Researcher: The target is a putative pterin-4-alpha-carbinolamine dehydratase: MRKAEIVYTVAMAKHCIPCEISAASMLAKEISFRLPALPGWRAENNHHLIKDFKFSDFKSALEFVNKVGSLAEEEGHHPDIELAWGKVTIKLFTHSISGLSENDFLMAEFIEALANKN

The starting minibinder is: MDELRTFKGTFDASEEDYDDYTEFRFIDSTGRNSIIIWQDKDNPDLFAVMVRVGDFVRYYLMNLSILRKHFRITYQ

Predicted structure:
């Protein structure tokens, strides 16, 4: 069994923060590693996370959109939101890197928490 | 902005070879701290890095120069 001593210096984020640009196949593998923790979310072309949330009526869907909007303002990271009758489609990606960052995965987790509150 | 924090620890090290990348895993004895490094095979200067410190997990993308600057690894 090999042992390694590691001294490491990293930025520790408590909220969404800007991420550096990524365009590599390694990012694809990172997405595959993270995605199972987000049931119902999928990654399209390794570019954005997407999930459809279903509701019984338009009013319930609109209320969810408003909650997601408030969260996005608090975190400074804004999803693309599509509202339809009884359905909300959430798309997350980071424009500055034309792909996925830690912020996208954090927002997906936060949005899941909103969806699970009654 | 987030501030930089320096950590030191002793990790069990392992390595796995995949089709598109090489994975280096470093997991401490408590299981609460770990570092995973993925090196792209098509672009060997490209690394993805996962750092876990307790309940906090973060991913980074960096080149070898930045990786060596921020991660000093000494095998024992």
């Amino acid at each position: 069994m090999r042992k390694a001593e590691i001294v490491y210096t990293v930025a520790m984020a408590k909220h969404c923060i800007p991420c550096e640009i990524s365009a590599a196949s390694m990012l694809a593998k990172e997405i595959s590693f993270r995605l199972p923790a987000l049931p119902g979310w999928r990654a399209e072309n390794n570019h954005h996370l997407i999930k459809d949330f279903k509701f019984s009526d338009f009013k319930s869907a609109l209320e969810f959109v408003n909650k997601v909007g408030s969260l996005a303002e608090e975190e400074g990271h804004h999803p693309d939101i599509e509202l339809a009758w009884g359905k909300v489609t959430i798309k997350l990606f980071t424009h500055s890197i034309s792909g996925l960052s830690e912020n996208d995965f954090l927002m997906a987790e936060f949005i899941e928490a909103l969806a699970n509150k009654n | 902005m987030d501030e930089l924090r320096t950590f030191k620890g002793t990790f069990d090290a392992s390595e796995e070879d995949y089709d598109d990348y090489t994975e280096f895993r470093f997991i401490d004895s408590t299981g609460r701290n770990s570092i995973i490094i993925w090196q792209d095979k098509d672009n060997p200067d490209l690394f993805a890095v996962m750092v876990r410190v307790g309940d906090f997990v973060r991913y980074y993308l960096m080149n070898l120069s930045i990786l060596r600057k921020h991660f000093r690894i000494t095998y024992q």

All structures and binding effects here are computational predictions, with no experimental measurements behind them.

Are the binder mutations L4F, W38E and Y59E, taken together, bad news for binding?

Modeller: They are predicted to be neither good nor bad. They enlarge a side chain on the binder's first strand and replace aromatics with acids on the third and fifth. Neither version docks in a reliable position, so there are no contacts to compare. The starting design remains the parent.

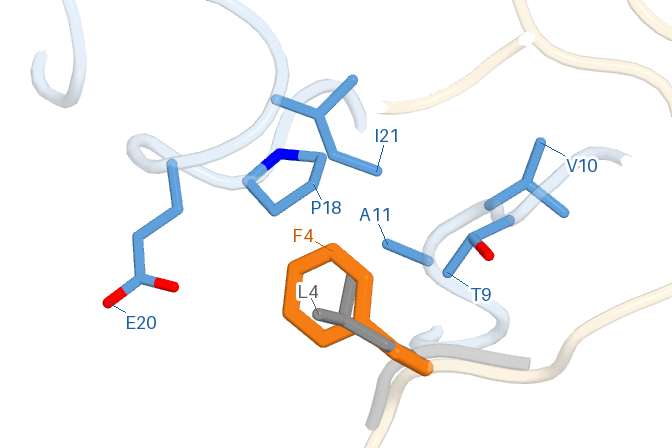
L4F, with the old binder overlaid on the new pose, shows the old side chain in gray, the new in orange, and target residues including Thr9, Val10 and Ala11 in blue. In every panel, a dashed line is a polar contact in that particular model; some don't hold up in repeat predictions, and the text doesn't count them.

Researcher: How does the mutant with W38Y, V57F and R72K bind compared with the parent?

Modeller: It is predicted to bind more tightly, and becomes the parent. A credible pose appears, with binder Lys72, on the sixth strand, forming a backbone hydrogen bond to target Val7. That bond does not require a lysine side chain, and binder Tyr38 and Phe57 have no consistent partners, so no single mutation can take the credit.

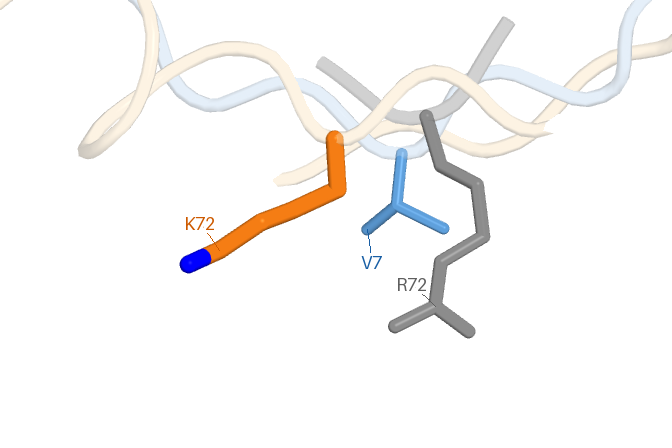
R72K is shown beside target Val7.

Researcher: Could F26T with L61V weaken the interaction?

Modeller: Yes, it is expected to, so the parent stays. Binder Phe26, on the second strand, rests against target Ala4 and Ile6, while binder Leu61 only grazes target Glu30. The mutant has no reliable pose. Small, polar threonine may cover that nonpolar patch poorly, though the two mutations are not separated.

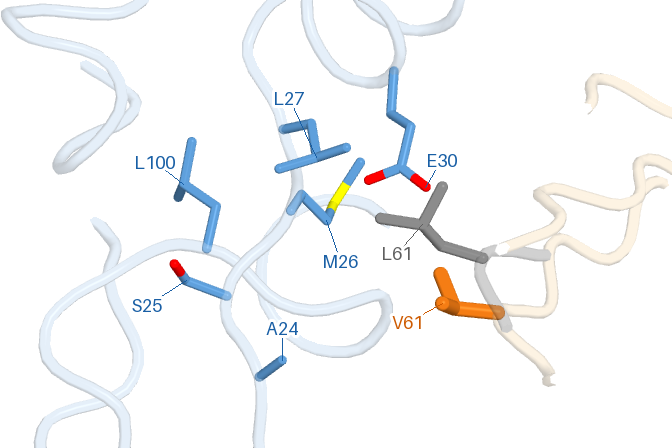
L61V is shown with target residues including Met26, Leu27 and Glu30.

Researcher: Does binding get worse or better with D40N?

Modeller: Most likely neither, by the prediction, and it is not kept. Binder Asp40, on the third strand, only brushes target Lys29, and the neutral asparagine finds no lasting contact. There seems to be little to lose here.

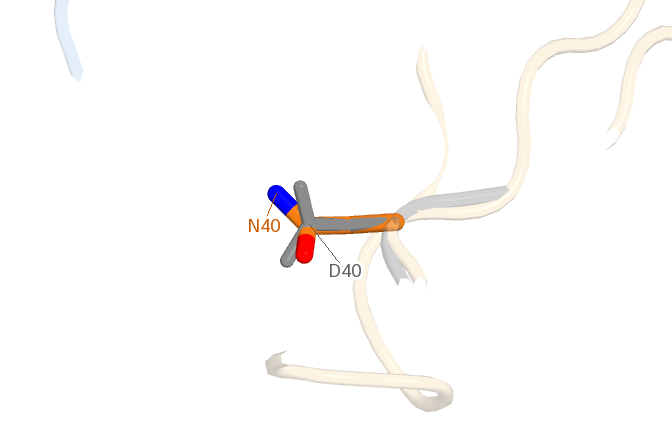
D40N is shown with the old binder overlaid on the new pose and no target residue near enough to draw.

Researcher: Does the mutant with F11L, F26Y and L61R show enhanced affinity?

Modeller: No, predicted affinity is diminished, and the parent stays. Binder Phe11, on the first strand, pairs its backbone with target Ala4 and lies against target Ile6 and Tyr8. The mutant no longer docks convincingly. Shrinking that residue and adding a hydroxyl to binder Phe26 may disturb their shared packing on target Ile6, but the new arginine could also contribute.

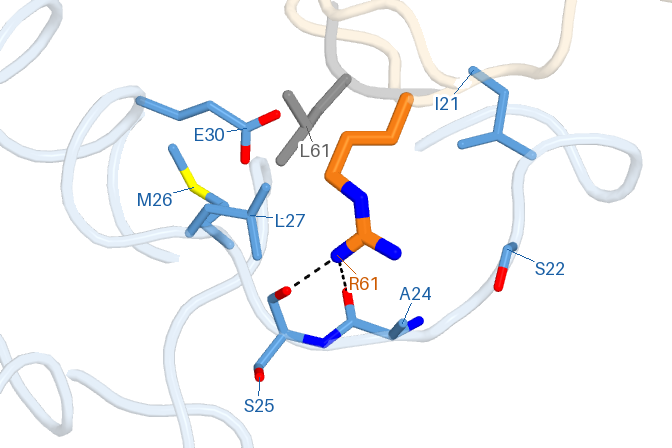
L61R is shown with target residues including Met26, Leu27 and Glu30.

Researcher: Are D2S and Y75F bad news for binding?

Modeller: Neither good nor bad in the prediction, so both are dropped. Binder Asp2 has no stable contact, and serine merely skims target Ala11 and Ala13. On the sixth strand, either ring at position 75 meets target Arg2 and Ala4, suggesting that the hydroxyl adds little.

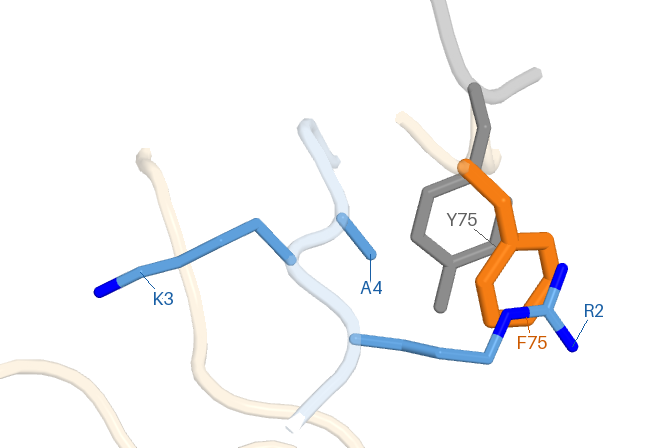
Y75F is shown with target Arg2, Lys3 and Ala4.

Researcher: Describe how the mutant with Y59T and H70N binds compared with the parent.

Modeller: Its modelled binding is tighter, and both mutations carry forward. Binder Tyr59, on the fifth strand, leans against target Arg34, whereas threonine hydrogen-bonds to it. Position 70, in the binder's helix, keeps its backbone bond to target Thr9. A small polar residue may suit that charged part of the target helix, although Y59T is not isolated.

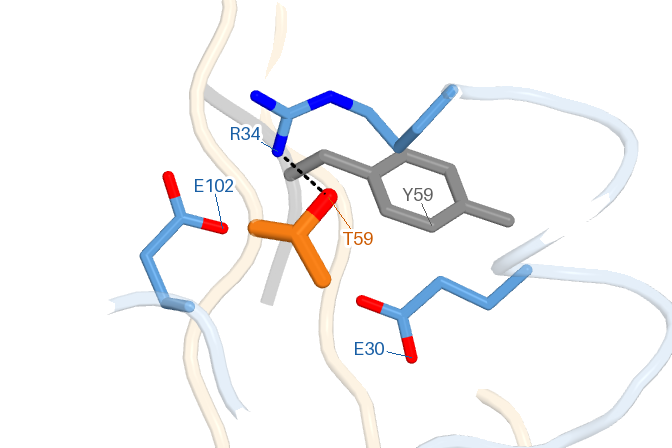
Y59T is shown with target Glu30, Arg34 and Glu102.

Researcher: Could F7G with A48N weaken the interaction?

Modeller: Unlikely; it is predicted to strengthen it, and this becomes the parent. Binder Phe7 covers target Tyr8, Val10 and Met12, while glycine keeps only the backbone bond to Tyr8. On the fourth strand, Ala48 scarcely reaches target Glu30, but asparagine sits against target Phe33. Binder Tyr21 and Tyr38 also gain contacts with target Pro36. The binder may settle differently, repaying the lost packing.

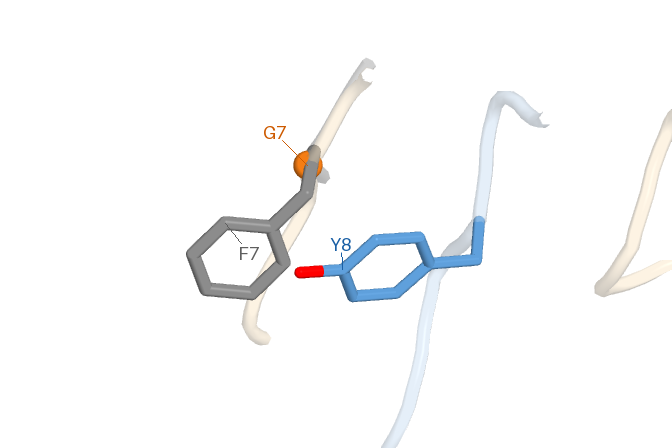
F7G is shown beside target Tyr8, with the old binder overlaid on the new pose.

Researcher: Is binding worse or better with G9E, F57V and N70F?

Modeller: Far worse, by the prediction, so the parent stays. Binder Phe57, on the fifth strand, now nestles among target Leu38, Pro39, Glu109, Glu112 and Ala113. Valine reaches only the last two. Binder positions 9 and 70 keep their backbone bonds, so an underfilled site at 57 is a plausible cause, though the other mutations may share the blame.

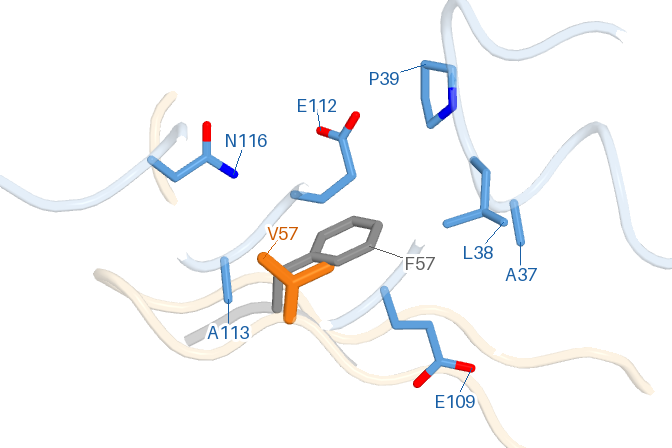
F57V is shown with target residues including Leu38, Pro39, Glu109, Glu112 and Ala113.

Researcher: Do D12L and F57W enhance affinity?

Modeller: No, computed affinity is greatly diminished, and neither is kept. Binder Asp12 forms a salt bridge with target Lys3, which leucine cannot replace. Tryptophan at 57 retains target Pro39 and Glu112 and adds Asn116, but loses Leu38, Glu109 and Ala113. The missing charge pair, a poorly fitting larger ring, or both could be responsible.

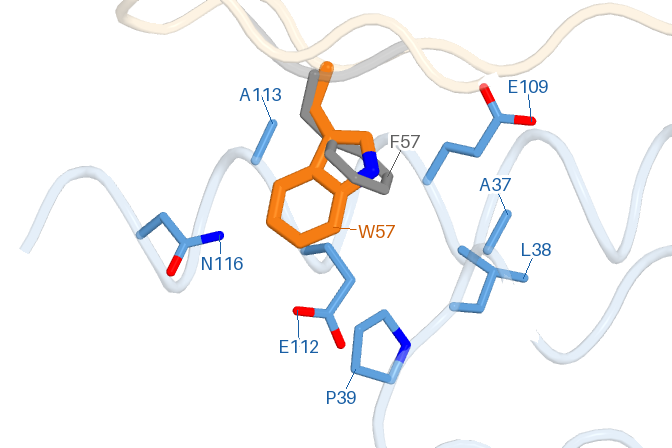
F57W is shown with target residues including Leu38, Pro39, Glu112 and Asn116.

Researcher: Is Y60F bad news for binding?

Modeller: No, it is predicted to be good news, and it joins the parent. Binder Tyr60, on the fifth strand, contacts target Val10 and Ala11 and hydrogen-bonds to the Ala11 backbone. Phenylalanine keeps only the Val10 contact. The gain belongs to this mutation, yet the contacts do not explain it. Perhaps burying the hydroxyl costs more than its bond returns.

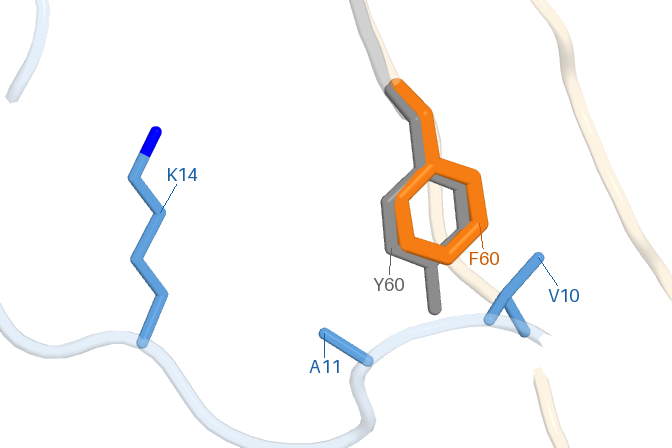
Y60F is shown with target Val10, Ala11 and Lys14.

Researcher: How does the mutant with E3M and Q39F compare with the parent?

Modeller: It is expected to bind more weakly, and is set aside. Either residue at binder position 3 pairs with the backbone of target Met12 and packs against it. Either residue at 39 only grazes target Phe33. These unchanged contacts leave the loss unexplained.

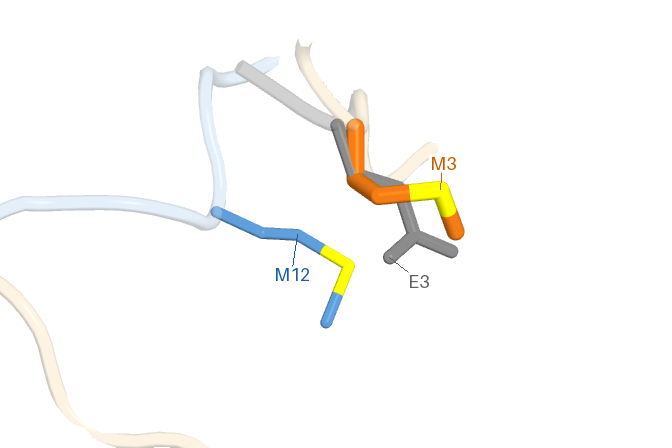
E3M is shown beside target Met12.

Researcher: Could R5Q with F26V weaken the interaction?

Modeller: Yes, the predicted weakening is large, so the parent stays. Binder position 5 keeps its backbone bond to target Val10, while its packing shifts from target Met12 to Val10. Valine at 26 still touches target Ile6 but loses Ala4. Threonine, tyrosine and valine there all appear in poorer mutants, suggesting a preference for phenylalanine, although each comes with other mutations.

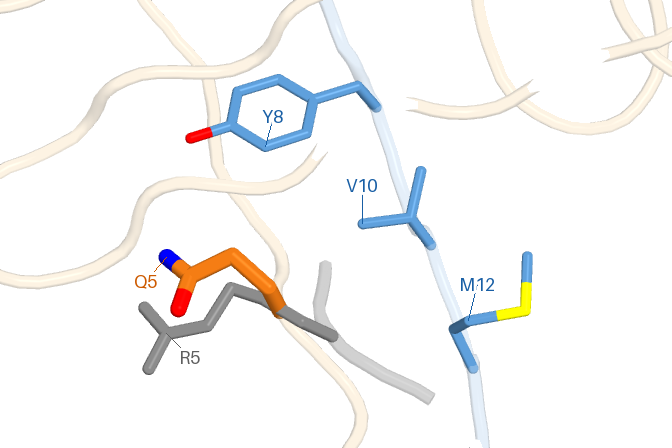
R5Q is shown with target Tyr8, Val10 and Met12.

Researcher: Does binding get worse or better with R5V and M50A?

Modeller: Most likely neither, as modelled, and the parent is unchanged. Valine preserves binder Arg5's backbone bond to target Val10 and its packing against Met12, so arginine seems dispensable. Binder Met50, on the fourth strand, rests on target Ala37, which alanine hardly reaches. That contact may matter little, or the mutations may offset each other.

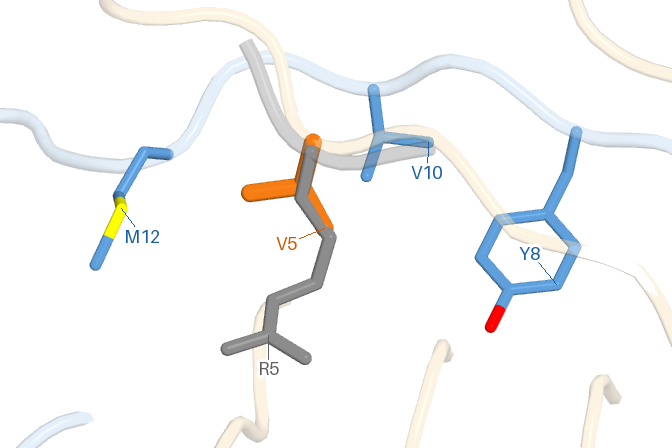
R5V is shown with target Tyr8, Val10 and Met12.

Researcher: Does T10E enhance affinity?

Modeller: No, predicted affinity is comparable, so the parent stays. On the binder's first strand, threonine and glutamate alike make only glancing contact with target Ala4 and Glu5.

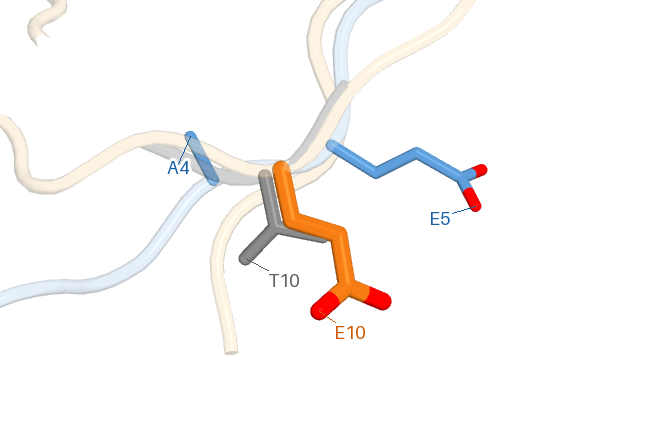
T10E is shown with target Ala4 and Glu5.

Researcher: Are N48R, R52K and T59L bad news for binding?

Modeller: Yes, very bad news in the prediction, and none is kept. In this parent, binder Thr59 touches target Ala37 and hydrogen-bonds to target Glu109 through both backbone and side chain. Leucine loses those contacts and meets target Glu30. Arginine at 48 trades target Phe33 for contacts including a salt bridge with Glu30, while position 52 moves from near target Asn116 to Phe33. Binder Tyr21 and Tyr38 lose their contacts with target Pro36. This suggests a displaced binder whose new salt bridge cannot repay the losses.

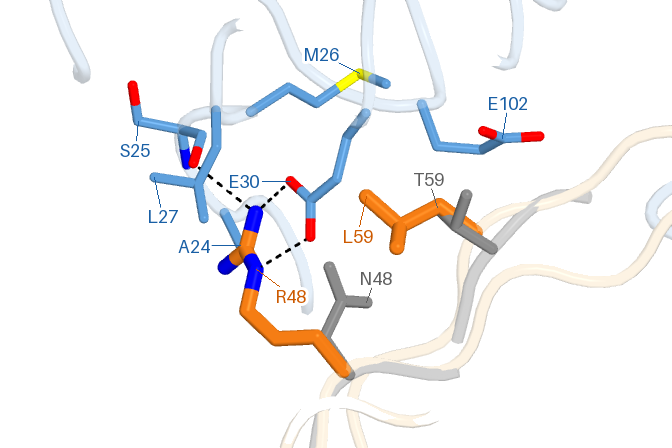
N48R and T59L are shown with target residues including Ser25, Leu27 and Glu30, with the old binder overlaid on the new pose.

Researcher: Describe how the mutant with T10E, D40S and M50S binds compared with the parent.

Modeller: It is predicted to bind more tightly, and all three are kept. Binder Glu10 sits near the like charge of target Glu5. Serine at 40 keeps contact with target Phe33 but gives up the salt bridge that Asp40 now makes with target Lys29. Serine at 50 hardly reaches target Ala37. None of this explains a gain. New contacts elsewhere may help: binder Asp2 with target Met12, binder Glu3 with target Lys14, and a hydrogen bond from binder Arg58 to the target's Ala13 backbone.

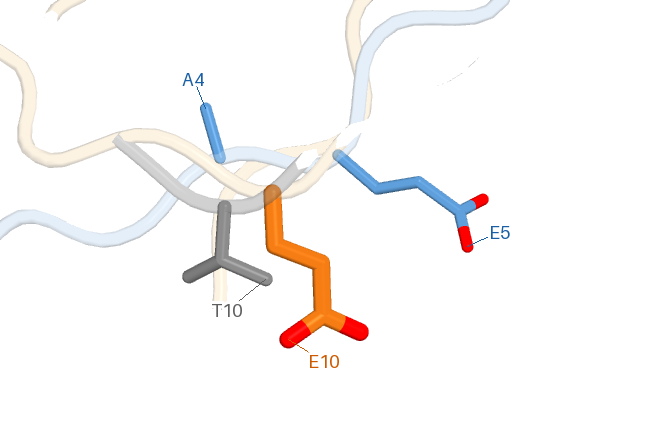
T10E is shown beside target Ala4 and Glu5.

Researcher: Which design is best overall?

Modeller: That last mutant, which has a confidently modelled interface and far better predicted binding than the start. It carries F7G, T10E, W38Y, D40S, A48N, M50S, V57F, Y59T, Y60F, H70N and R72K.

Its sequence is: MDELRTGKGEFDASEEDYDDYTEFRFIDSTGRNSIIIYQSKDNPDLFNVSVRVGDFFRTFLMNLSILRKNFKITYQ

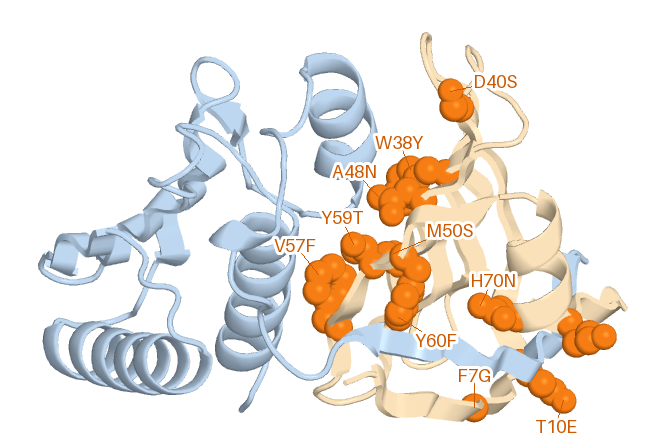
The whole final complex is shown with the target in pale blue, the binder in pale orange, and side chains that differ from the start as orange spheres.

Researcher: What does this target want from a binder?

Modeller: The predictions favor backbone pairing along both edges of the target's N-terminal strand, using the odd binder positions from 1 to 13 on one side and 70, 72, 74 and 76 on the other. Several of these tolerate different side chains. Nonpolar residues then cover that strand: binder Phe11 and Phe26 on target Ile6, and binder Phe60 and Phe71 on target Val10.

Against the target's helices, they favor phenylalanine at binder position 57 and a small hydrogen-bonding residue such as threonine at 59, which joins binder Arg58 in engaging target Glu109. Binder Tyr21, Tyr38 and Asn48 gather around target Phe33, and an acid at binder position 12 pairs with target Lys3.

They argue against replacing binder Phe26, resizing Phe57, restoring the hydroxyl at 60, or putting leucine at 12 or 59. Only the preference at 60 rests on a single mutation; the others are inferred from combinations.